The target is the divalent-cation tolerance protein CutA from Acanthopleuribacteraceae.

Target sequence: MSRHQEFRWIYITCSDKAEARHIARTLLEERLVACANIFDAITSMYWWEGEIQEDQEAVVIAKSRADRFTDVKDRVRDLHSYSVPCVIALPIQEGNPDYLSWLVKETGAARD

Starting minibinder sequence: SKIEKIKATLREAIFVMDGEEMNALEFFEKYGSPKSYGEDEEKAEEAQMMIQAAAMMAYMQMNPNFSQEEMQKVANEAAEEFMEELKEELS

A model of the two together, with the target as the first chain:
């Protein structure tokens, strides 16, 4: 479809710190993502039934090529022990061309 | 505005729950709308949390030197406005 390389910011919820670290490491080792940030104790605040709720969670935020997202999603599903994970992909709207070339290199060559 | 840019980014987001890839409208209709709350309250809470998280991610992408307080304030407002727009589209 697109001849331009498209990229995604990928947000993955995890049950705890150990799971987040395991998932992040595995995705990096398999070249499914170029980088990952792990947030062990993110406070989430949101509206629910007219009231603001507050929860703690572990999260992995990673970046990859758009055409890797289905593989990332499927691999994350395999790595979770107890539940289907919630995954979000956002388009990366802009980026330094050198940075985007680096993303392709880290996620494309080993898997193609 | 920042809020409008965040909402535009949310329209391009892919949300995955139960292995299913959905755009924001499909995701909200299935899990996040008031009509869906009675079927699985835990997933409905998680769905609204995911829309909030997506708004924060969109904000962080736009503002790499963000303050956490400003991020939460702007992202919360954007997510709330976005969900209200989706509710109107589904009504």
């Amino acid at each position: 479809m697109s001849r331009h390389q498209e990229f995604r910011w990928i947000y993955i919820t995890c049950s705890d710190k150990a799971e987040a670290r395991h998932i992040a490491r595995t995705l990096l080792e398999e070249r499914l993502v170029a980088c990952a940030n792990i947030f062990d104790a993110i406070t989430s605040m949101y509206w629910w039934e007219g009231e603001i709720q507050e929860d703690q969670e572990a999260v992995v935020i990673a970046k990859s090529r758009a055409d890797r997202f289905t593989d990332v999603k499927d691999r994350v599903r395999d790595l979770h022990s107890y539940s289907v994970p919630c995954v979000i992909a956002l388009p990366i709207q802009e980026g330094n061309p050198d940075y985007l070339s680096w993303l392709v290199k880290e996620t494309g060559a080993a898997r193609d | 505005s920042k809020i409008e840019k965040i909402k535009a980014t949310l329209r391009e987001a892919i949300f995955v729950m139960d292995g299913e890839e959905m755009n924001a409208l499909e995701f909200f209709e299935k899990y996040g709308s008031p009509k869906s709350y009675g079927e699985d309250e835990e997933k409905a809470e998680e769905a609204q949390m995911m829309i909030q998280a997506a708004a924060m991610m969109a904000y962080m992408q736009m503002n790499p030197n963000f303050s956490q307080e400003e991020m939460q304030k702007v992202a919360n407002e954007a997510a709330e406005e976005f969900m209200e727009e989706l509710k109107e589209e589904l009504s």

All structures and binding effects described here are predicted by computation, not measured in the laboratory.

## Step 1: E45D + Q61R

In the binder, E45D + Q61R is strongly disfavored by the calculation, so the starting design remains the parent, the best design so far. Both positions lie in helix 4. E45 rests against target W48, while Q61 touches target W9 and I92 and hydrogen bonds to the backbone of P91 and Q93. The variant has no reliable pose. Aspartate may be too short, or arginine a poor substitute for the amide.

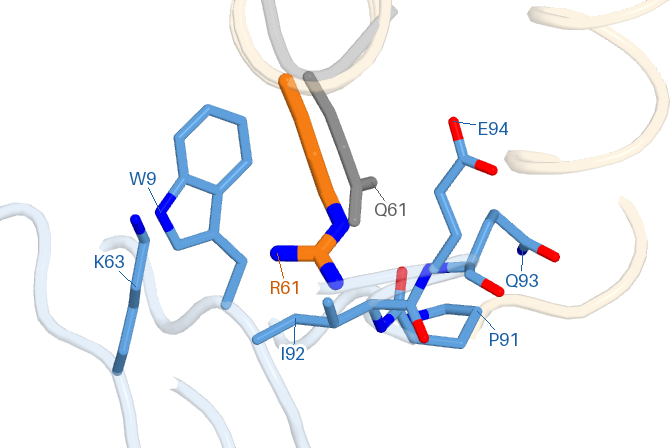
Q61R near target W9, P91, I92 and Q93, with the variant laid onto the parent's pose (old side chain gray, new one orange, target residues blue). These views use one predicted model apiece and draw its polar contacts as dashes; the description keeps to bonds found in a majority of the models.

## Step 2: E41K + M49K

Predicted binding is much stronger with E41K + M49K, and this variant becomes the parent. In helix 4, E41 only grazes target W48, whereas K41 lies against it and forms a salt bridge with target E49. Binder K49 keeps methionine's contacts with target S44 and Y46 and adds salt bridges to D55 and E57. Lysine probably suits this acidic surface because its hydrocarbon stem packs while its tip pairs with carboxylates. Hydrogen bonds also appear from the binder's G19 backbone to target K73 and from binder E45 to target Y46.

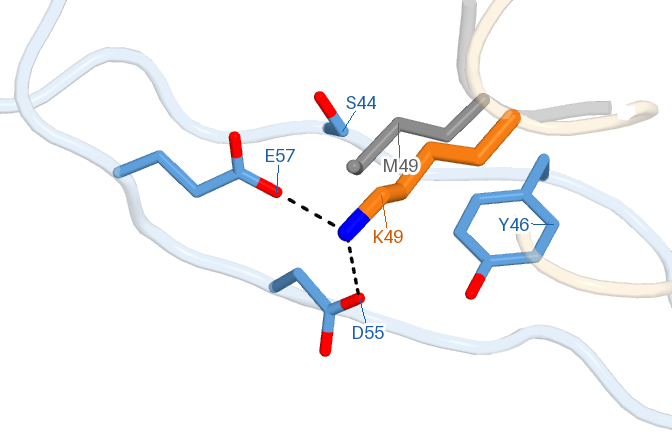
M49K among target S44, Y46, D55 and E57.

## Step 3: E12R + N76T

E12R + N76T is predicted to impair binding severely. Arginine in helix 1 touches target P91, just as glutamate does. In helix 5, N76 brushes target M45, and threonine makes no lasting contact. These small differences do not explain so large an effect.

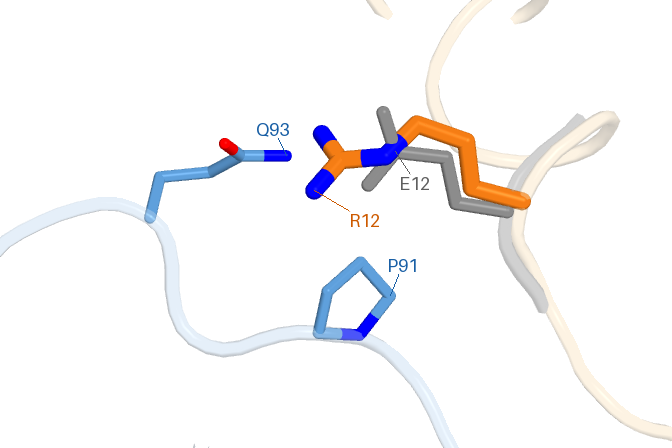
E12R beside target P91 and Q93.

## Step 4: K41V + Q48N

With K41V + Q48N, predicted affinity is about the same, and the parent is kept. Valine gives up the salt bridge to target E49 and most of the contact with W48, while binder N48 still lies against that tryptophan. The K41 salt bridge therefore seems dispensable, which points to M49K as the likelier source of the gain in step 2.

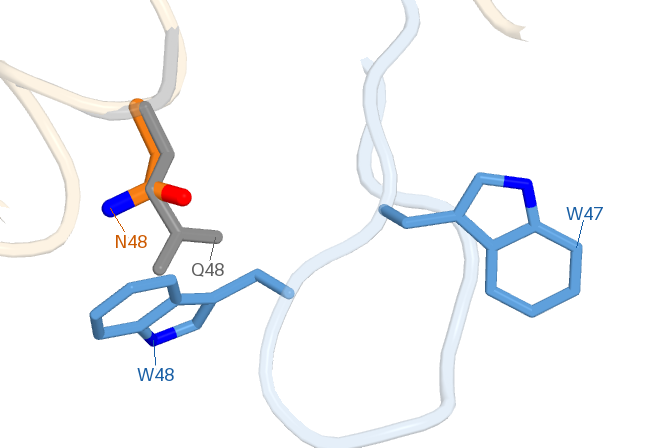
Q48N next to target W47 and W48.

## Step 5: E12P + A53N

The calculation neither favors nor disfavors E12P + A53N, so neither mutation is carried forward. Proline preserves the contact with target P91, suggesting that binder position 12 does not need a negative charge. In helix 4, N53 keeps alanine's contact with target Y11 and adds a hydrogen bond to S44. An extra hydrogen bond need not pay, since a buried polar group must also give up its bonds to water.

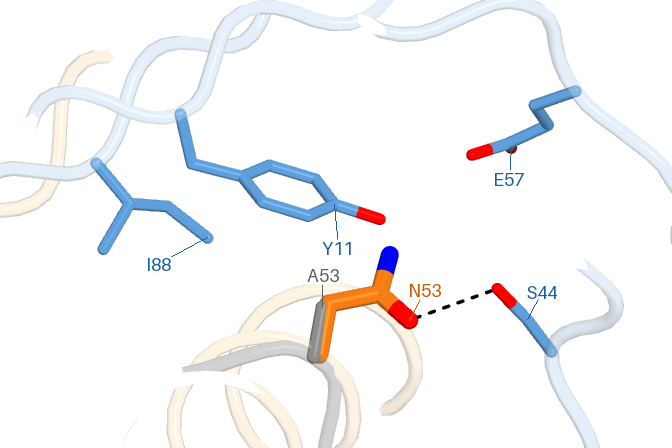
A53N among target Y11, S44, E57 and I88.

## Step 6: A13L + A44F

Predicted affinity falls sharply with A13L + A44F. In the parent, A13 sits in the loop before strand 1 and skims target A89 and L90, while A44 in helix 4 meets target W48. The variant cannot be placed with confidence. Both mutations add bulk, so crowding at either site is a plausible cause.

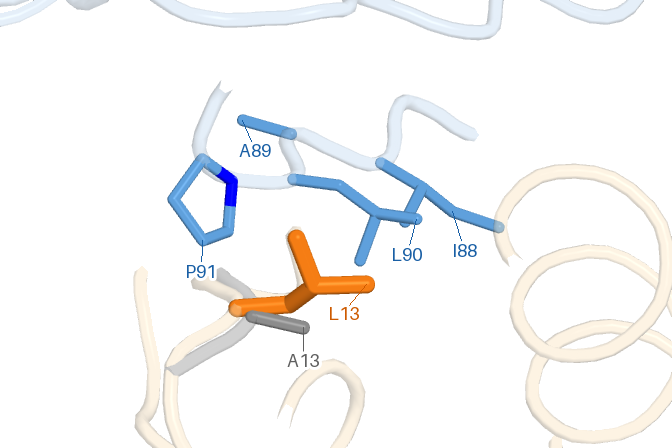
A13L near target I88, A89, L90 and P91, with the variant laid onto the parent's pose.

## Step 7: A44D + E45A

A44D + E45A is predicted to diminish binding. Both new side chains still touch target W48, but alanine cannot make the hydrogen bonds that E45 forms with target Y46 and W48. Farther away, binder T9 leaves target P91, and binder G19 and E21 lose their hydrogen bonds to target K73 and T70. The missing polar group at position 45 may be responsible, as may the new charge against a tryptophan ring.

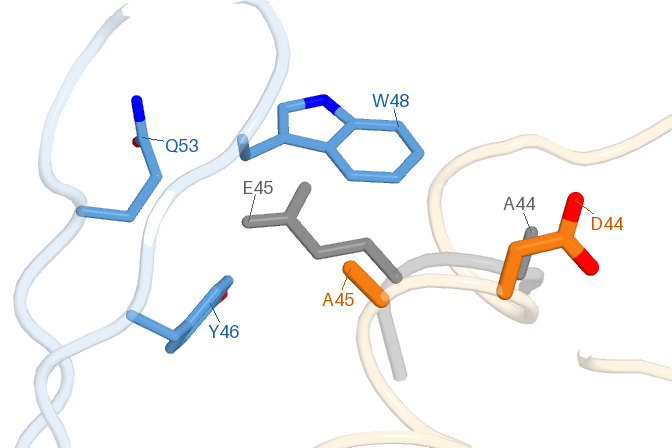
E45A and A44D beside target Y46, W48 and Q53.

## Step 8: V16P + E45D

Predicted binding is weaker for V16P + E45D. V16, in strand 1, touches target F69, K73 and V87 and pairs with V87 backbone to backbone. Proline keeps the packing but has no amide hydrogen, and the pairing disappears. The shorter D45 trades hydrogen bonds with target Y46 and W48 for one to the E49 backbone, and binder K41 loses its salt bridge. New contacts elsewhere, such as binder F66 against target F39, evidently do not compensate.

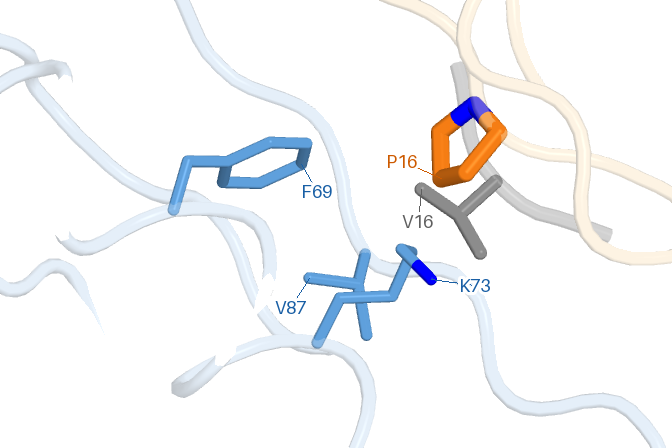
V16P against target F69, K73 and V87.

## Step 9: M17V + K41I

The calculation strongly disfavors M17V + K41I. M17, in the loop after strand 1, lightly touches target V84, P85 and C86, and valine no longer reaches C86. Isoleucine stays against target W48 without the salt bridge to E49. Binder G19 and E21 also lose their hydrogen bonds to target K73 and T70. Because losing that salt bridge was tolerated in step 4, a loop disturbed by the branched valine is the more likely explanation.

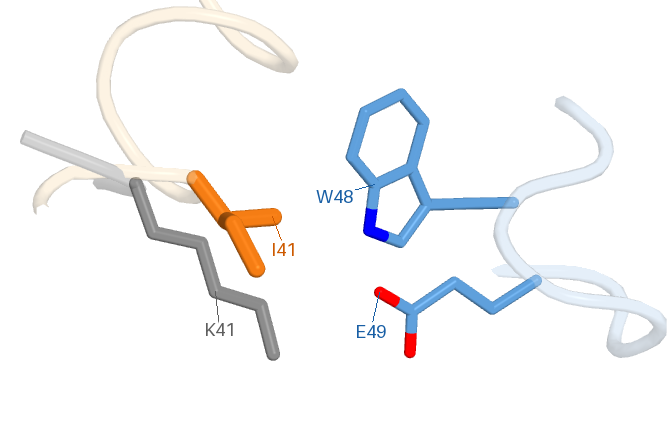
K41I beside target W48 and E49.

## Step 10: I14V + K49T

I14V + K49T makes predicted binding much weaker. In the parent, I14 of strand 1 leans on target F69 and pairs with the A89 backbone, while K49 reaches target D55 and E57. No dependable pose emerges for the variant. Valine trims a hydrophobic contact, and threonine is both short and uncharged, so either could contribute.

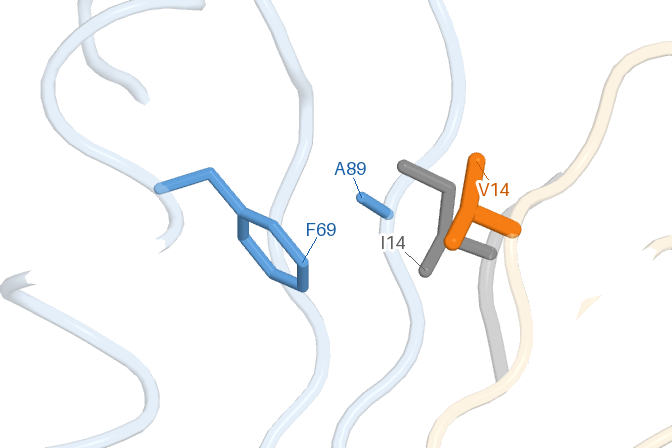
I14V near target F69 and A89.

## Step 11: E21H + K49Y

E21H + K49Y is predicted to diminish binding greatly. The loop residue E21 lies against target F69 and K73, hydrogen bonds to T70 and forms a salt bridge with K73. Histidine lacks its negative charge, and tyrosine lacks the positive charge of K49. The variant's pose is uncertain, but losing charge complementarity at separate parts of the interface is a reasonable explanation.

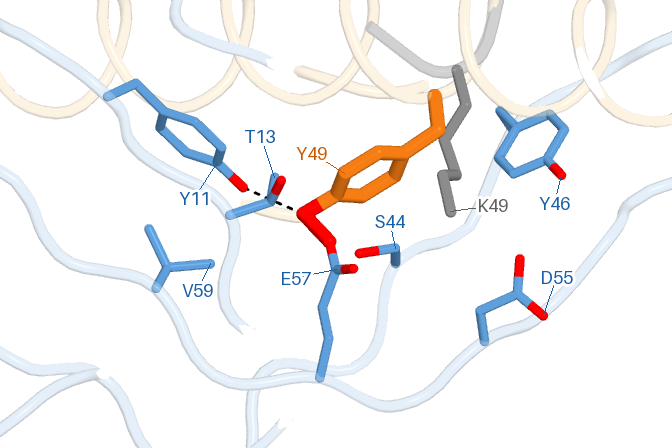
K49Y near target S44, Y46, D55 and E57.

## Step 12: E45Q + Q48H

E45Q + Q48H is predicted to improve binding, and the variant becomes the new parent. Q45 retains glutamate's packing and hydrogen bonds with target Y46 and W48. Binder H48 lies against target W48, as glutamine did. Since the partners are unchanged, the contacts do not reveal the cause. Removing a negative charge near an acidic surface may help, as may setting a histidine ring against tryptophan.

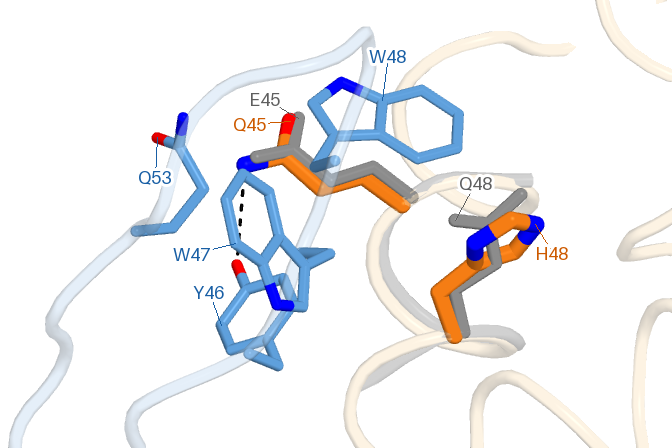
E45Q and Q48H beside target Y46, W47, W48 and Q53.

## Step 13: K2E + Q52R

Predicted binding is essentially unchanged by K2E + Q52R, and the parent stays. Position 2, in helix 1, has no persistent target contact in either form. In helix 4, arginine still touches target Y46 but loses the hydrogen bond from Q52 to the target's M45 backbone. Binder Y37 gains a hydrogen bond to target E49, while binder E80 leaves target W47. Gains and losses may roughly cancel.

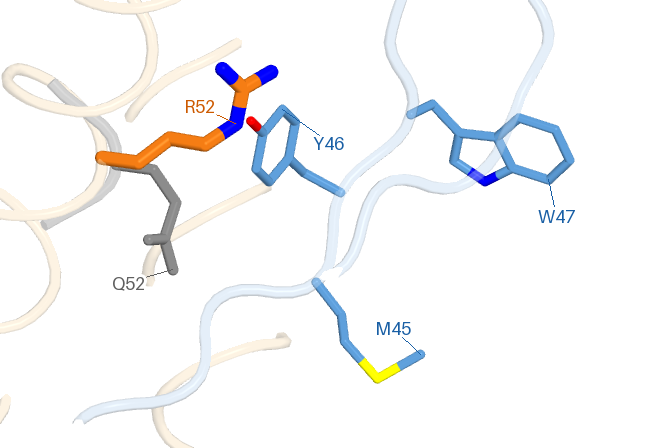
Q52R beside target M45, Y46 and W47.

## Step 14: E39K + Q68E

E39K + Q68E leaves predicted affinity about where it was, and is not adopted. Position 39, in helix 3, has no stable contact with the target before or after. In helix 5, E68 just reaches target T43, which glutamine does not. Charge appears to matter little at these peripheral positions.

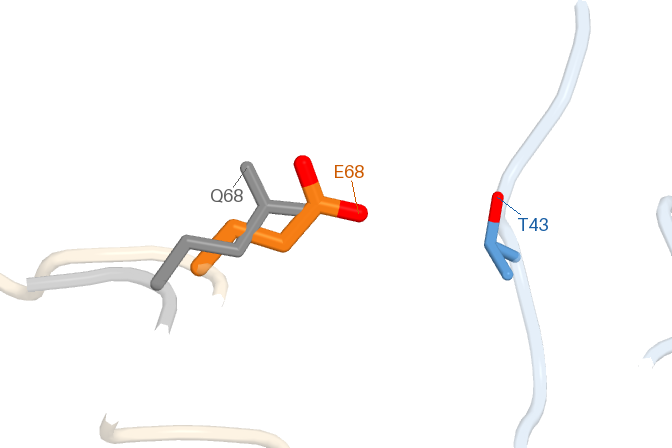
Q68E near target T43.

## Step 15: F15T + Q45D

Predicted affinity falls steeply with F15T + Q45D, and the variant has no trustworthy pose. F15, in strand 1, covers target I88 with a hydrophobic surface that threonine cannot match. Aspartate is shorter than Q45 and, as in step 8, may fail to hydrogen bond with target Y46 and W48. Every variant with D45 has been disfavored, although always alongside another mutation.

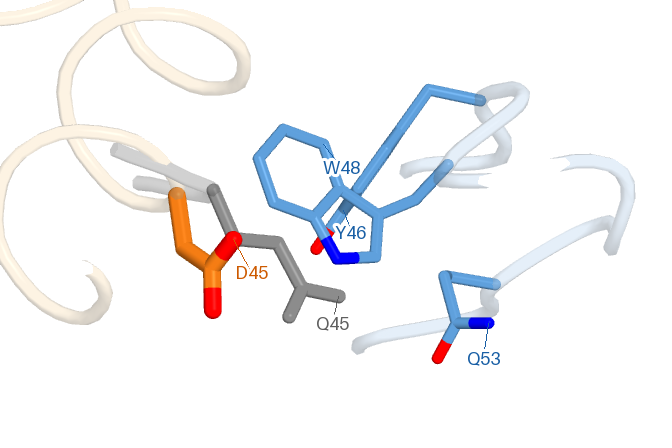
Q45D near target Y46, W48 and Q53.

## Step 16: I14K + F15V

I14K + F15V is predicted to impair binding heavily. Lysine loses the contact with target F69 and the backbone pairing with A89, and valine does not hold on to target I88. The binder shifts, and its V16 separates from target V87. Helix 4 finds new contacts, including a hydrogen bond from binder Q45 to target D55, but these apparently cannot replace a paired strand with hydrophobic side chains.

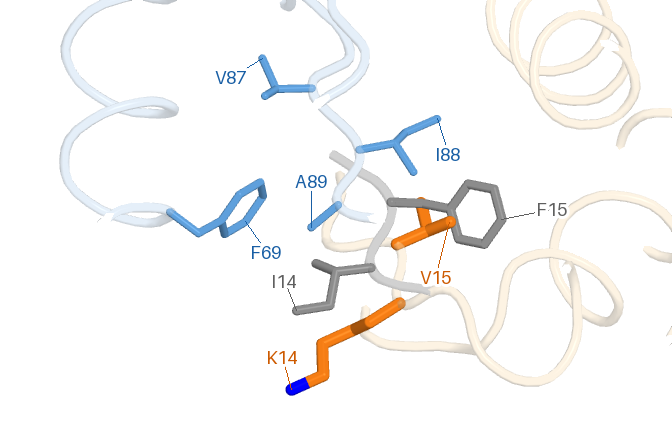
I14K and F15V near target F69, V87, I88 and A89.

## Step 17: E21S + A53K

E21S + A53K is disfavored by the calculation. Serine still touches target K73 but loses the salt bridge, the hydrogen bond to T70 and the contact with F69. Binder K53 remains against target Y11 and gains a salt bridge to E57, while neighboring binder A54 leaves target I88. The binder's G19 also loses its hydrogen bond to target K73. The new ion pair seems insufficient to offset these losses.

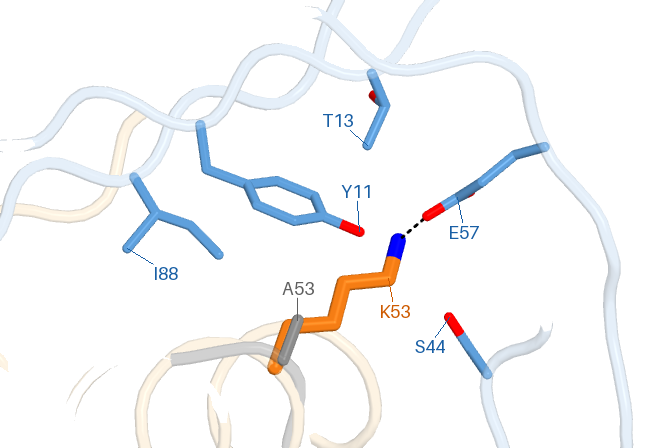
A53K among target Y11, T13, S44, E57 and I88.

## Step 18: V16I + E21S

Predicted affinity falls with V16I + E21S. Isoleucine preserves valine's contacts with target F69, K73 and V87, including the backbone pairing. Serine has only a marginal contact with target K73, and the hydrogen bond from binder G19 is again absent. With the strand contacts intact, E21S is the likelier cause, consistent with step 17.

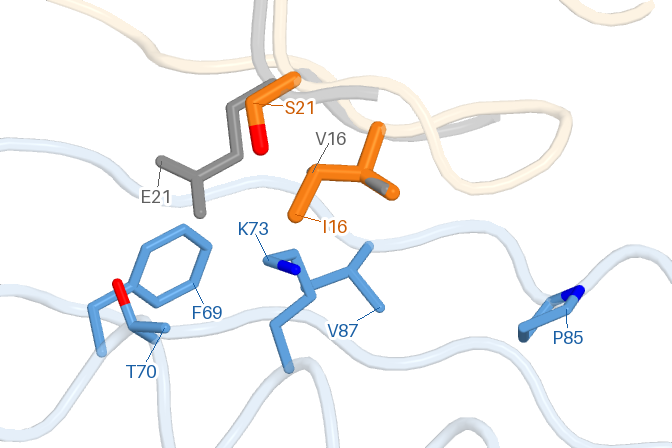
V16I and E21S near target F69, T70, K73 and V87.

## Step 19: V16Q + Q45Y

V16Q + Q45Y gives much weaker predicted binding. Glutamine touches only target K73, losing F69, V87 and the backbone pairing. Tyrosine still packs against target Y46 and W48, but hydrogen bonds to Y46 and D55 instead of Y46 and W48. Binder E46 also leaves target C86. A polar residue probably fits the hydrophobic site at position 16 poorly, though the bulky tyrosine may share the cost.

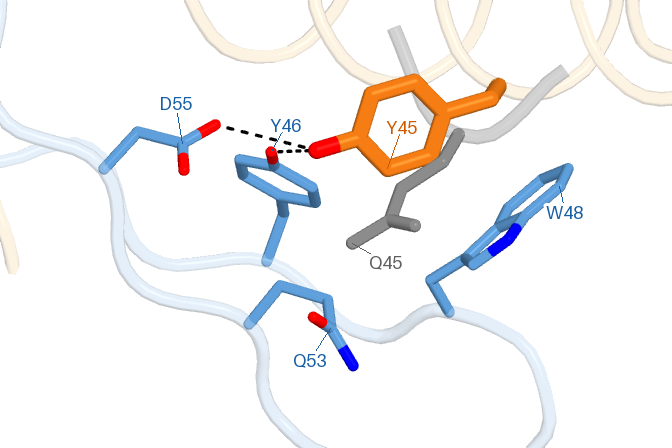
Q45Y beside target Y46, W48, Q53 and D55.

## The resulting design

The best design is the parent from step 12, carrying E41K + E45Q + Q48H + M49K. Its interface is modelled with confidence, and its predicted binding is much stronger than that of the starting design.

Final sequence: SKIEKIKATLREAIFVMDGEEMNALEFFEKYGSPKSYGEDKEKAQEAHKMIQAAAMMAYMQMNPNFSQEEMQKVANEAAEEFMEELKEELS

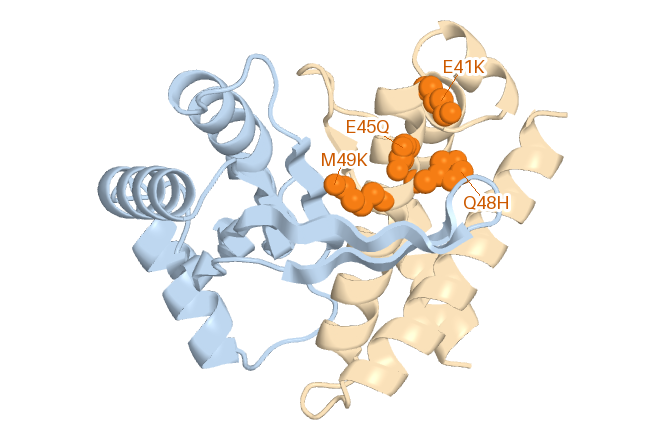
The whole final complex, with the target pale blue, the binder pale orange and the side chains that differ from the start as orange spheres.

Because mutations came in pairs, the preferences at single positions are inferences. The predictions favor a binder strand that pairs with target V87 and A89, with hydrophobic I14, F15 and V16 covering target F69, I88 and V87. In the following loop, they favor keeping M17, along with a glutamate at position 21 that reaches target T70 and K73.

On helix 4, the predictions favor a long, positive side chain at position 49 for target D55 and E57. Glutamine at 45 and histidine at 48 together suit target Y46 and W48. Binder M50, A54 and M57 cover the hydrophobic surface formed by target W9, Y11, C86, I88 and L90, and Q61 hydrogen bonds to the target backbone at P91 and Q93. Binder positions 2, 39 and 68 appear tolerant.

The predictions argue against proline, polar residues or smaller side chains in the binder's strand, added bulk at positions 13 and 44 together, aspartate at 45, and removing the charge at 21 or 49. They give little support to adding a hydrogen bond or salt bridge at the expense of these contacts.